# Reshaping a nanobody against a DUF177 domain

A leucine just past a Cys-x-x-Cys motif anchors this site on a DUF177 domain-containing protein from an Omnitrophica bacterium. The binder is a nanobody, numbered sequentially here rather than by an antibody scheme. Every structure and binding effect below comes from computation, not experiment.

Target: MIKISVRDVTSQGMDIDQTIPKEGIGLSDEEIDLRSPIHVKAHLERVDNCIIADTKIEADFGFACARCLGDVFLGQEFEYHFDFEVAAGVEYIDLGEEIRQEMILANPARILCKEDCKGICPKCGANLNIEQCKCT

Starting nanobody: QVQLVESGGGLVQAGGSLRLSCAASGSTSSIAIMGWYRQAPGKERELVAAIEIRSGRTYYADSVKGRFTISRDNAKNTVYLQMNSLKPEDTAVYYCAARLRGEDPLYWGQGTQVTVSS

Folding the sequences together gives this model.
């Protein structure tokens, strides 16, 4: 949970630098393949009736290789810009929930298991990274 | 061990649509990811789309983004490929593939022909 008290965001702004487990923002294995804690850095500023959070997220993720569908373990860094309307009576904003929603919706660039992924045999479909094909 | 059976291929005019199905049987609870490859004559077999069975995360080749949609029905152990706005360059044999958790090799279906005429 990364809940920020509205009162703590002063005219000087506020910085967040936390490392939290995936459960700390409500992520489950059925939503994302997260292989590490999440490192969250954010700078929050008050602008009129809004709090603006410039947020950077770093974590290790599981992906599928774009050629062979092999399991890929990869560190990723994402940047997000959030704004929160803080009307009278709002005591807290939930940065963690906004982060969770963006991570679930993320669509990363095409990823290979390695730069020289050998891919799939054009005749039989064997994964050439793990075996030699005997097709003739 | 898993078996994969494709269906839904055929001949269609450019601009048309087809829906491919791939039903999995056997040790289906161990499947981590299912997807579709395609292979045109003289070309490499290439990934078209895939879906992670638990998370639902989808993967698409750039050439099919916006036109093709992969989806799953976990109760039926089936994935679907909805192919819209088909182009002649989509002509290929389409193969269903699956990877099991903790394994490296893919399991393959027999393939289904998709032919898009101009």
């Amino acid at each position: 949970m990364i809940k920020i008290s509205v009162r703590d965001v002063t005219s000087q702004g506020m910085d967040i630098d936390q490392t939290i487990p995936k459960e700390g923002i409500g992520l489950s294995d059925e939503e994302i393949d997260l292989r590490s804690p999440i490192h969250v850095k954010a700078h929050l500023e008050r602008v009129d009736n809004c709090i603006i959070a410039d947020t950077k997220i770093e974590a290790d993720f599981g992906f599928a290789c774009a050629r062979c569908l092999g399991d890929v373990f990869l560190g990723q860094e994402f940047e997000y810009h959030f704004d929160f309307e803080v009307a009278a009576g709002v005591e807290y904003i939930d940065l963690g929930e906004e982060i969770r929603q963006e991570m679930i919706l993320a669509n990363p660039a095409r990823i290979l298991c390695k730069e020289d992924c050998k891919g799939i045999c054009p005749k039989c479909g064997a994964n050439l990274n793990i075996e030699q094909c005997k097709c003739t | 061990q898993v078996q994969l059976v494709e269906s839904g291929g055929g001949l269609v005019q450019a601009g048309g649509s087809l829906r491919l199905s791939c039903a999995a049987s056997g040790s289906t609870s161990s499947i981590a990811i299912m997807g579709w490859y395609r292979q045109a004559p003289g070309k490499e077999r290439e990934l078209v789309a895939a879906i992670e069975i638990r998370s639902g995360r989808t993967y698409y080749a750039d050439s099919v983004k916006g036109r093709f949609t992969i989806s799953r029905d976990n109760a039926k152990n089936t994935v679907y490929l909805q192919m819209n706005s088909l182009k002649p360059e989509d002509t290929a044999v389409y193969y269903c593939a699956a990877r099991l958790r903790g394994e490296d090799p893919l399991y393959w279906g027999q393939g289904t022909q998709v032919t898009v005429s101009s």

Initially, the binder's Tyr37, Leu47 and Leu106 surround that leucine, target Leu69, while binder Glu44 pairs with target Arg67. Each variant is built on the incumbent, the best design so far, and compared with it.

## R57G + Y59F + D104G

In CDR2, Arg57 and Tyr59 hydrogen-bond to the target backbone at Ala106 and Ala64, respectively. CDR3's Asp104 rests on target Ile130. According to the prediction, the variant is far worse at holding the target. No reliable pose emerges, so blame cannot be apportioned.

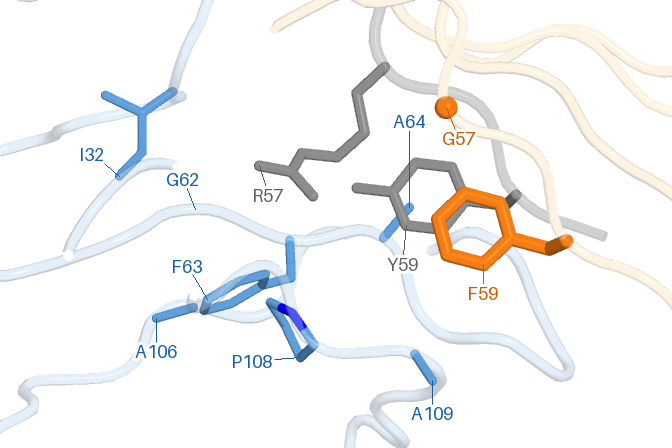
Y59F and R57G near target Phe63, Ala64 and Ala106, with old side chains gray, new ones orange and target residues blue. These views use one predicted model apiece and draw its polar contacts as dashes; only those that persist from model to model count as bonds in the text.

## R54K

CDR2's Arg54 only grazes target Glu30. The predicted effect is affinity-enhancing, and this becomes the incumbent. Lys54 packs against target Asp29 and forms a salt bridge with it, while binder Arg99 picks up target Gly70. Since the charge is unchanged, lysine probably just fits this acidic loop better.

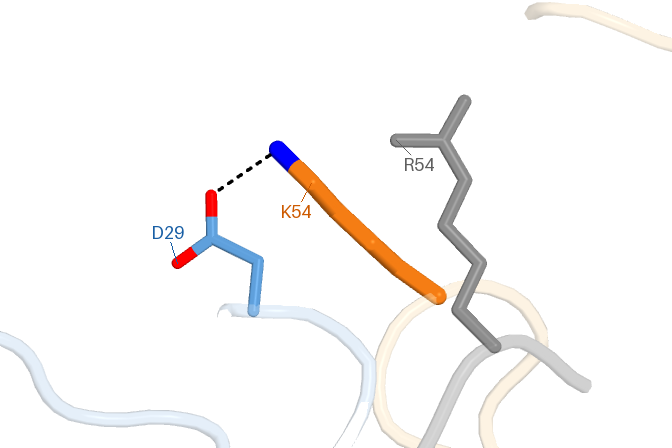
R54K beside target Asp29.

## R57K + D104Y

Binder Arg57 now lies against target Phe63, and Asp104 against target Ile130. The computed affinity trails the incumbent's. Tyr104 keeps the Ile130 contact, but Lys57 merely brushes Phe63 and nearby residues, which may explain the loss.

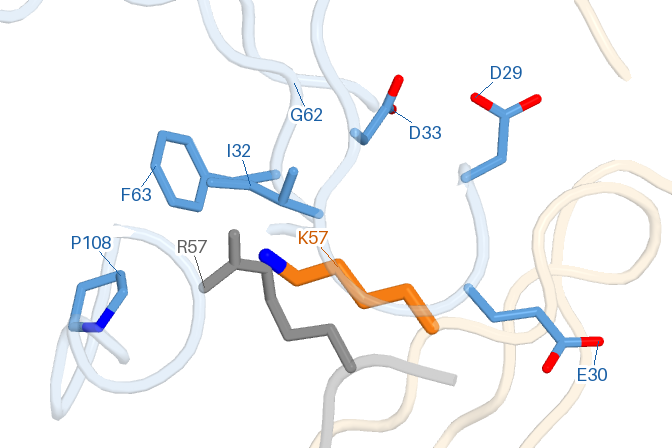
R57K near target Asp29, Asp33 and Phe63.

## Y59D

Binder Tyr59 covers target Phe63 and Ala64 and hydrogen-bonds to the latter's backbone. Aspartate is predicted to hold the target far less well, and the model cannot place the variant confidently. A short, charged side chain probably suits this nonpolar strand poorly.

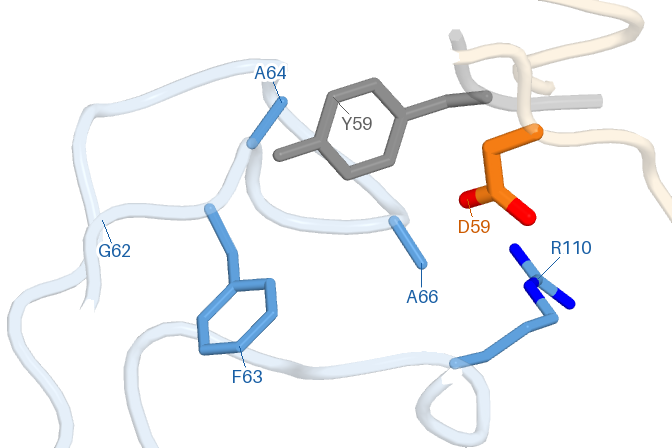
Y59D near target Phe63, Ala64 and Ala66.

## G56T + R57M

CDR2's Gly56 has no steady partner, while Arg57 leans on target Phe63. The pair is computed to be strongly affinity-reducing. With no dependable pose, the cause could be the lost guanidinium, a stiffer loop or both.

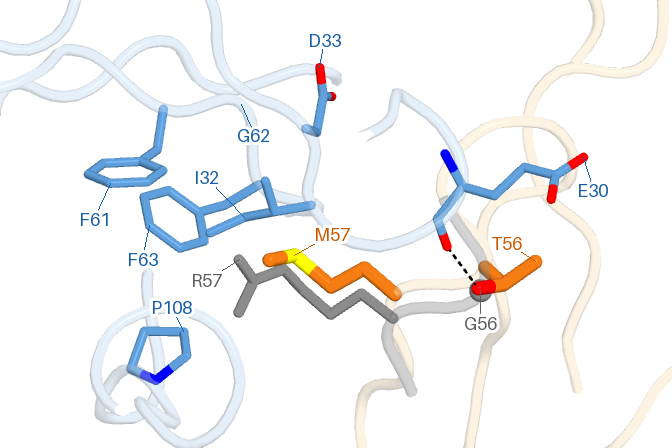
R57M and G56T near target Ile32, Asp33 and Phe63.

## R57K

Here only binder Arg57, the residue against target Phe63, changes. Modelled affinity falls short of the incumbent's, and the pose is uncertain. Positive charge alone seems insufficient: arginine's flat, hydrogen-bonding tip probably matters.

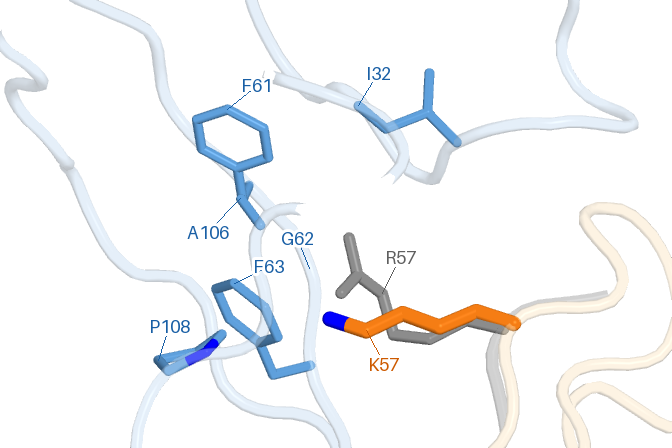
R57K laid onto the earlier design's pose, near target Ile32 and Phe63.

## R57T + R99H + L106F

Binder Arg57 contacts target Phe63. In CDR3, Arg99 hydrogen-bonds to the backbone of target Leu69 and touches Gly70 and Asp71, while Leu106 packs against Leu69. The prediction makes this variant much worse at holding the target. It yields no trustworthy pose, and the CDR3 effects cannot be separated from losing Arg57.

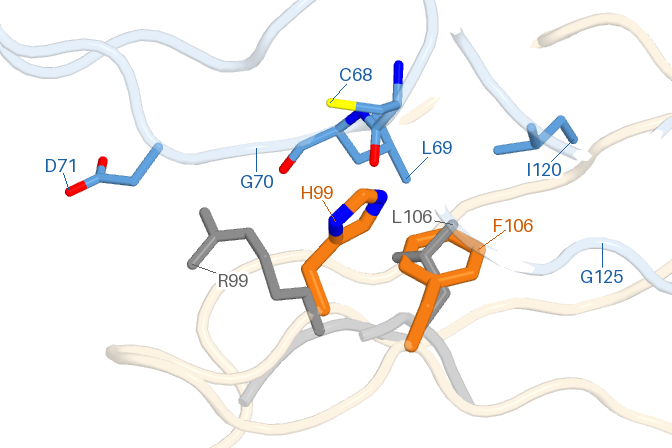
R99H and L106F laid onto the earlier design's pose, near target Leu69, Asp71 and Ile120.

## E52L + S55R + R57N

In CDR2, Glu52 sits near the like-charged target Asp33, Ser55 touches target Ile32, and Arg57 meets target Phe63. The predicted effect is sharply affinity-reducing, with no credible pose. Any relief from removing the acid is apparently outweighed.

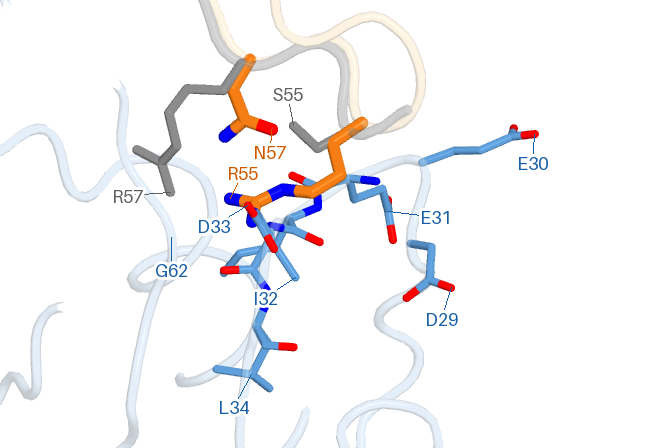
S55R and R57N laid onto the earlier design's pose, near target Glu30, Ile32 and Asp33.

## S55N + Y59I + D104Y

On the target, binder Ser55 contacts Ile32, Tyr59 covers Phe63 and Ala64, and Asp104 touches Ile130. The computed affinity exceeds the incumbent's, so all three replacements carry forward.

Asn55 only skims the acidic loop. Ile59 gives up tyrosine's hydrogen bond but packs on target Ala64 and Ala66, and Tyr104 spans target Asn127 and Ile130. Binder Leu106 takes up target Ile120 as Tyr37 releases it, and Trp108 gains hydrogen bonds to the target backbone at Cys121 and Pro122. Better packing is a plausible cause, though no single replacement can claim it.

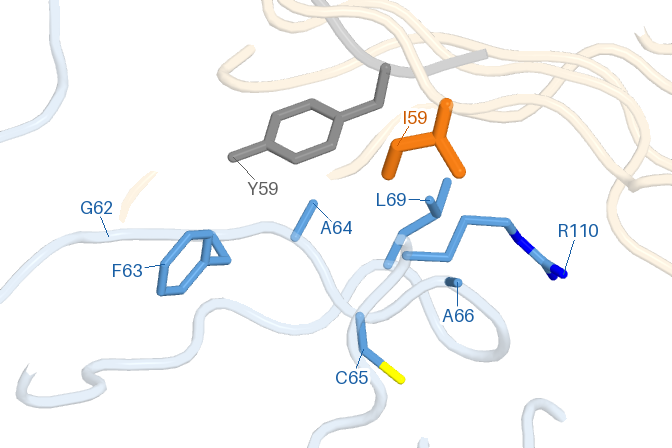
Y59I near target Phe63, Ala64 and Ala66.

## N55M + R57H

Binder Asn55 lightly touches the target's Asp29–Asp33 stretch, and Arg57 rests on target Phe63. According to the prediction, the variant holds the target far more weakly. Its pose is unresolved, but histidine plausibly lacks the reach and charge of arginine.

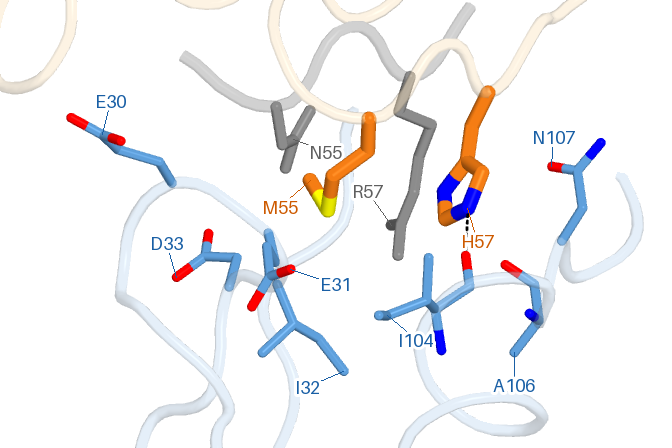
R57H and N55M near target Glu31, Ile32 and Ala106.

## K54R + I59Y + P105E

Binder Lys54 pairs with target Asp29, Ile59 covers target Ala64 and Ala66, and CDR3's Pro105 grazes target Gly125–Asn127. The combination is modelled as affinity-reducing.

Arg54 keeps the salt bridge and Tyr59 regains its hydrogen bond, but Glu105 lands near target Glu131. Binder Leu106 also loses a backbone hydrogen bond to target Gly125, and Trp108 trades its bond to target Cys121 for one to Gly125. Repulsion may contribute, alongside the two reversions.

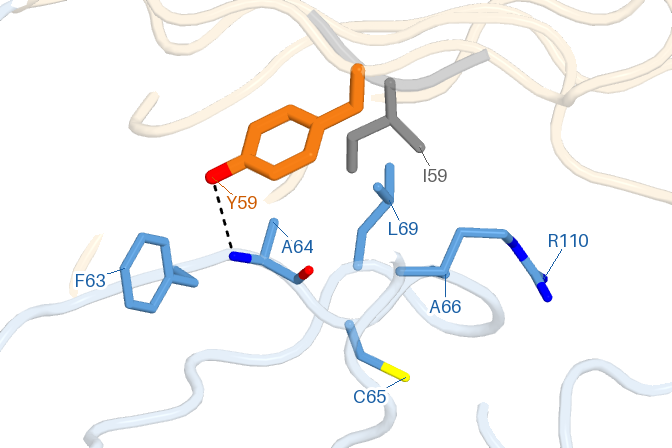
I59Y near target Ala64 and Ala66.

## I59V + Y104G + P105S

Binder Ile59 sits on target Ala64 and Ala66, Tyr104 sits on target Asn127 and Ile130, and Pro105 makes only glancing contact. Predicted affinity trails the incumbent's. Ser105 hydrogen-bonds to target Glu131, but Val59 and Gly104 hardly reach the target, and binder Leu106 and Trp108 lose their recently gained contacts. The smaller side chains probably leave too much surface uncovered.

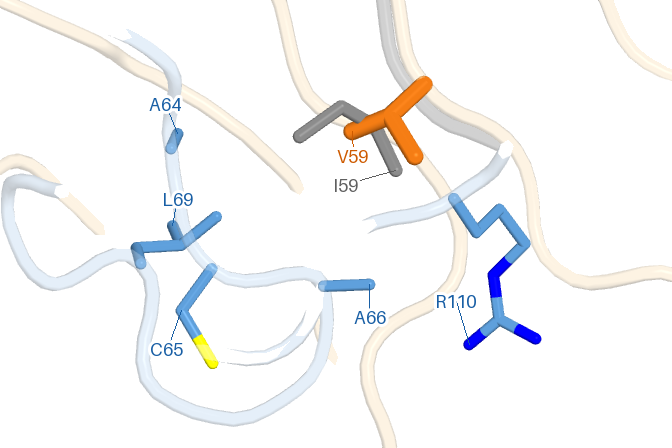
I59V near target Ala64 and Ala66.

## R57D

This reverses the charge of binder Arg57, next to target Phe63. The variant is predicted to be far worse at holding the target, and it has no convincing pose. Aspartate is short and is probably repelled by the nearby acidic loop.

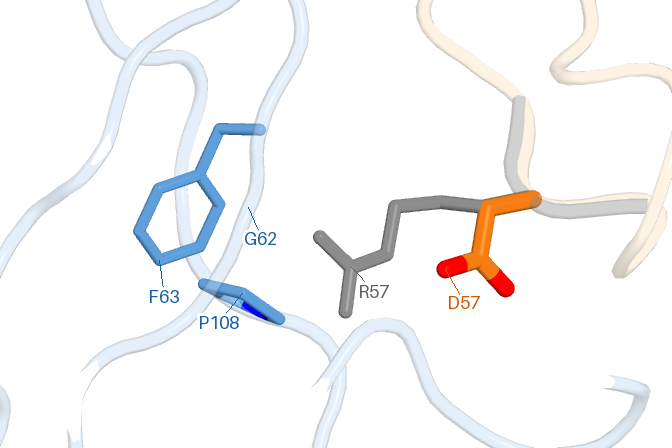
R57D laid onto the earlier design's pose, near target Gly62, Phe63 and Pro108.

## K54Y + I59F

Binder Lys54 forms its salt bridge with target Asp29, and Ile59 spans target Ala64 and Ala66. The computed effect is strongly affinity-reducing. Tyr54 finds no lasting contact, and Phe59 keeps only Ala64. The missing charge pair is a likely contributor, though it is not tested alone.

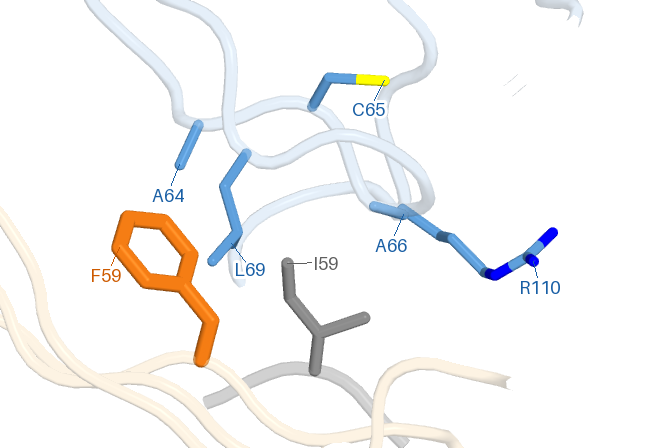
I59F near target Ala64 and Ala66.

## E52K + P105R

Binder Glu52 still faces target Asp33, and Pro105 skims target Gly125–Asn127. The predicted affinity surpasses the incumbent's, and both replacements are kept.

Lys52 forms a salt bridge with target Asp33, hydrogen-bonds to the Gly62 backbone and packs on Phe63 and Ala64. Arg105 bonds to the backbone of target Cys124. Binder Arg57 gains hydrogen bonds to the target backbone at Glu31 and Met103, although Ile59 loses target Ala66. Turning repulsion into attraction is an appealing explanation, but the pair shares the credit.

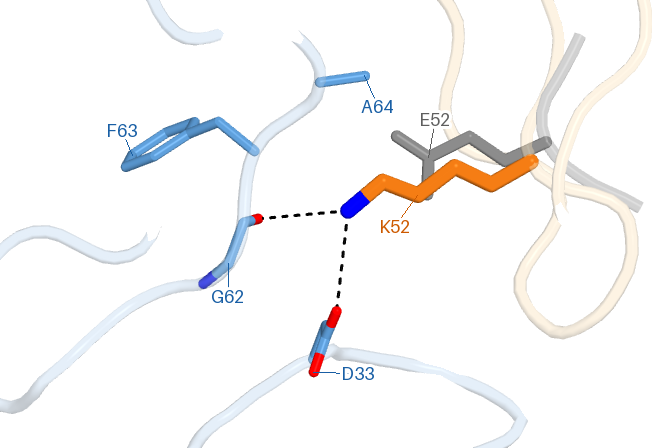
E52K near target Asp33, Gly62, Phe63 and Ala64.

## K52T + K54R + R57I

Binder Lys52 and Lys54 pair with target Asp33 and Asp29, respectively. Arg57 now touches target Ile32 and hydrogen-bonds to the backbone at Glu31, Met103, Ile104 and Ala106. The prediction has this variant holding the target less well.

Thr52 loses steady contact. Arg54 bridges both aspartates but approaches target Arg35. Ile57 packs on target Ile32 and Asp33, yet its side chain cannot hydrogen-bond, which probably adds to the loss.

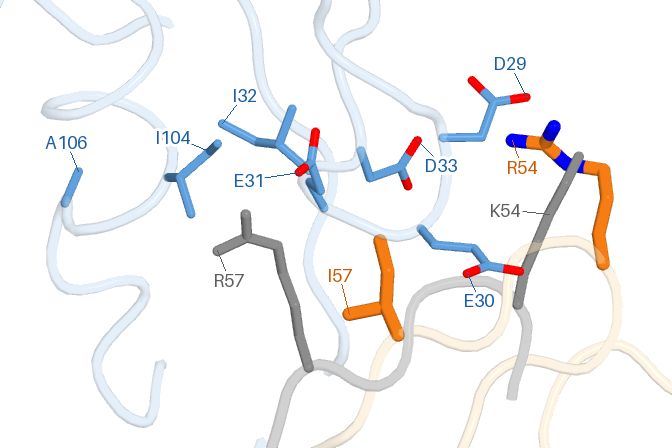
R57I and K54R near target Asp29, Ile32 and Asp33.

## The resulting design

The best design carries E52K + R54K + S55N + Y59I + D104Y + P105R. Its predicted binding is far better than the starting nanobody's, with moderate confidence in the modelled interface.

Final sequence: QVQLVESGGGLVQAGGSLRLSCAASGSTSSIAIMGWYRQAPGKERELVAAIKIKNGRTIYADSVKGRFTISRDNAKNTVYLQMNSLKPEDTAVYYCAARLRGEYRLYWGQGTQVTVSS

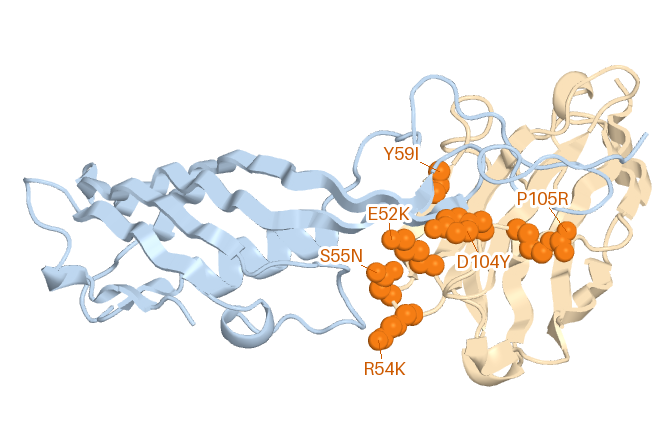
The final complex, with the target pale blue, the binder pale orange and side chains that differ from the start as orange spheres.

## What this target wants

The predictions favor a positively charged CDR2 facing the target's acidic loop, with Lys52 at target Asp33 and Lys54 at target Asp29. They especially favor Arg57, whose tip can donate hydrogen bonds to exposed backbone. Every variant replacing it scores worse, even with lysine alone.

Elsewhere they favor close packing: binder Ile59 on target Ala64, Tyr104 on target Asn127 and Ile130, and Leu106 and Trp108 on target Ile120. Binder Arg105 reaches the target backbone at Cys124. The choices at 52, 55, 59, 104 and 105 succeed only in groups, so their individual worth is uncertain. The binder's Tyr37, Leu47, Arg99 and Leu106 hold target Leu69 in both the starting and final models.

The predictions argue against acids at binder positions 57 and 59. More tentatively, they also disfavor acids at 52 and 105, losing the charge at 54, and shrinking the side chains at 59 and 104.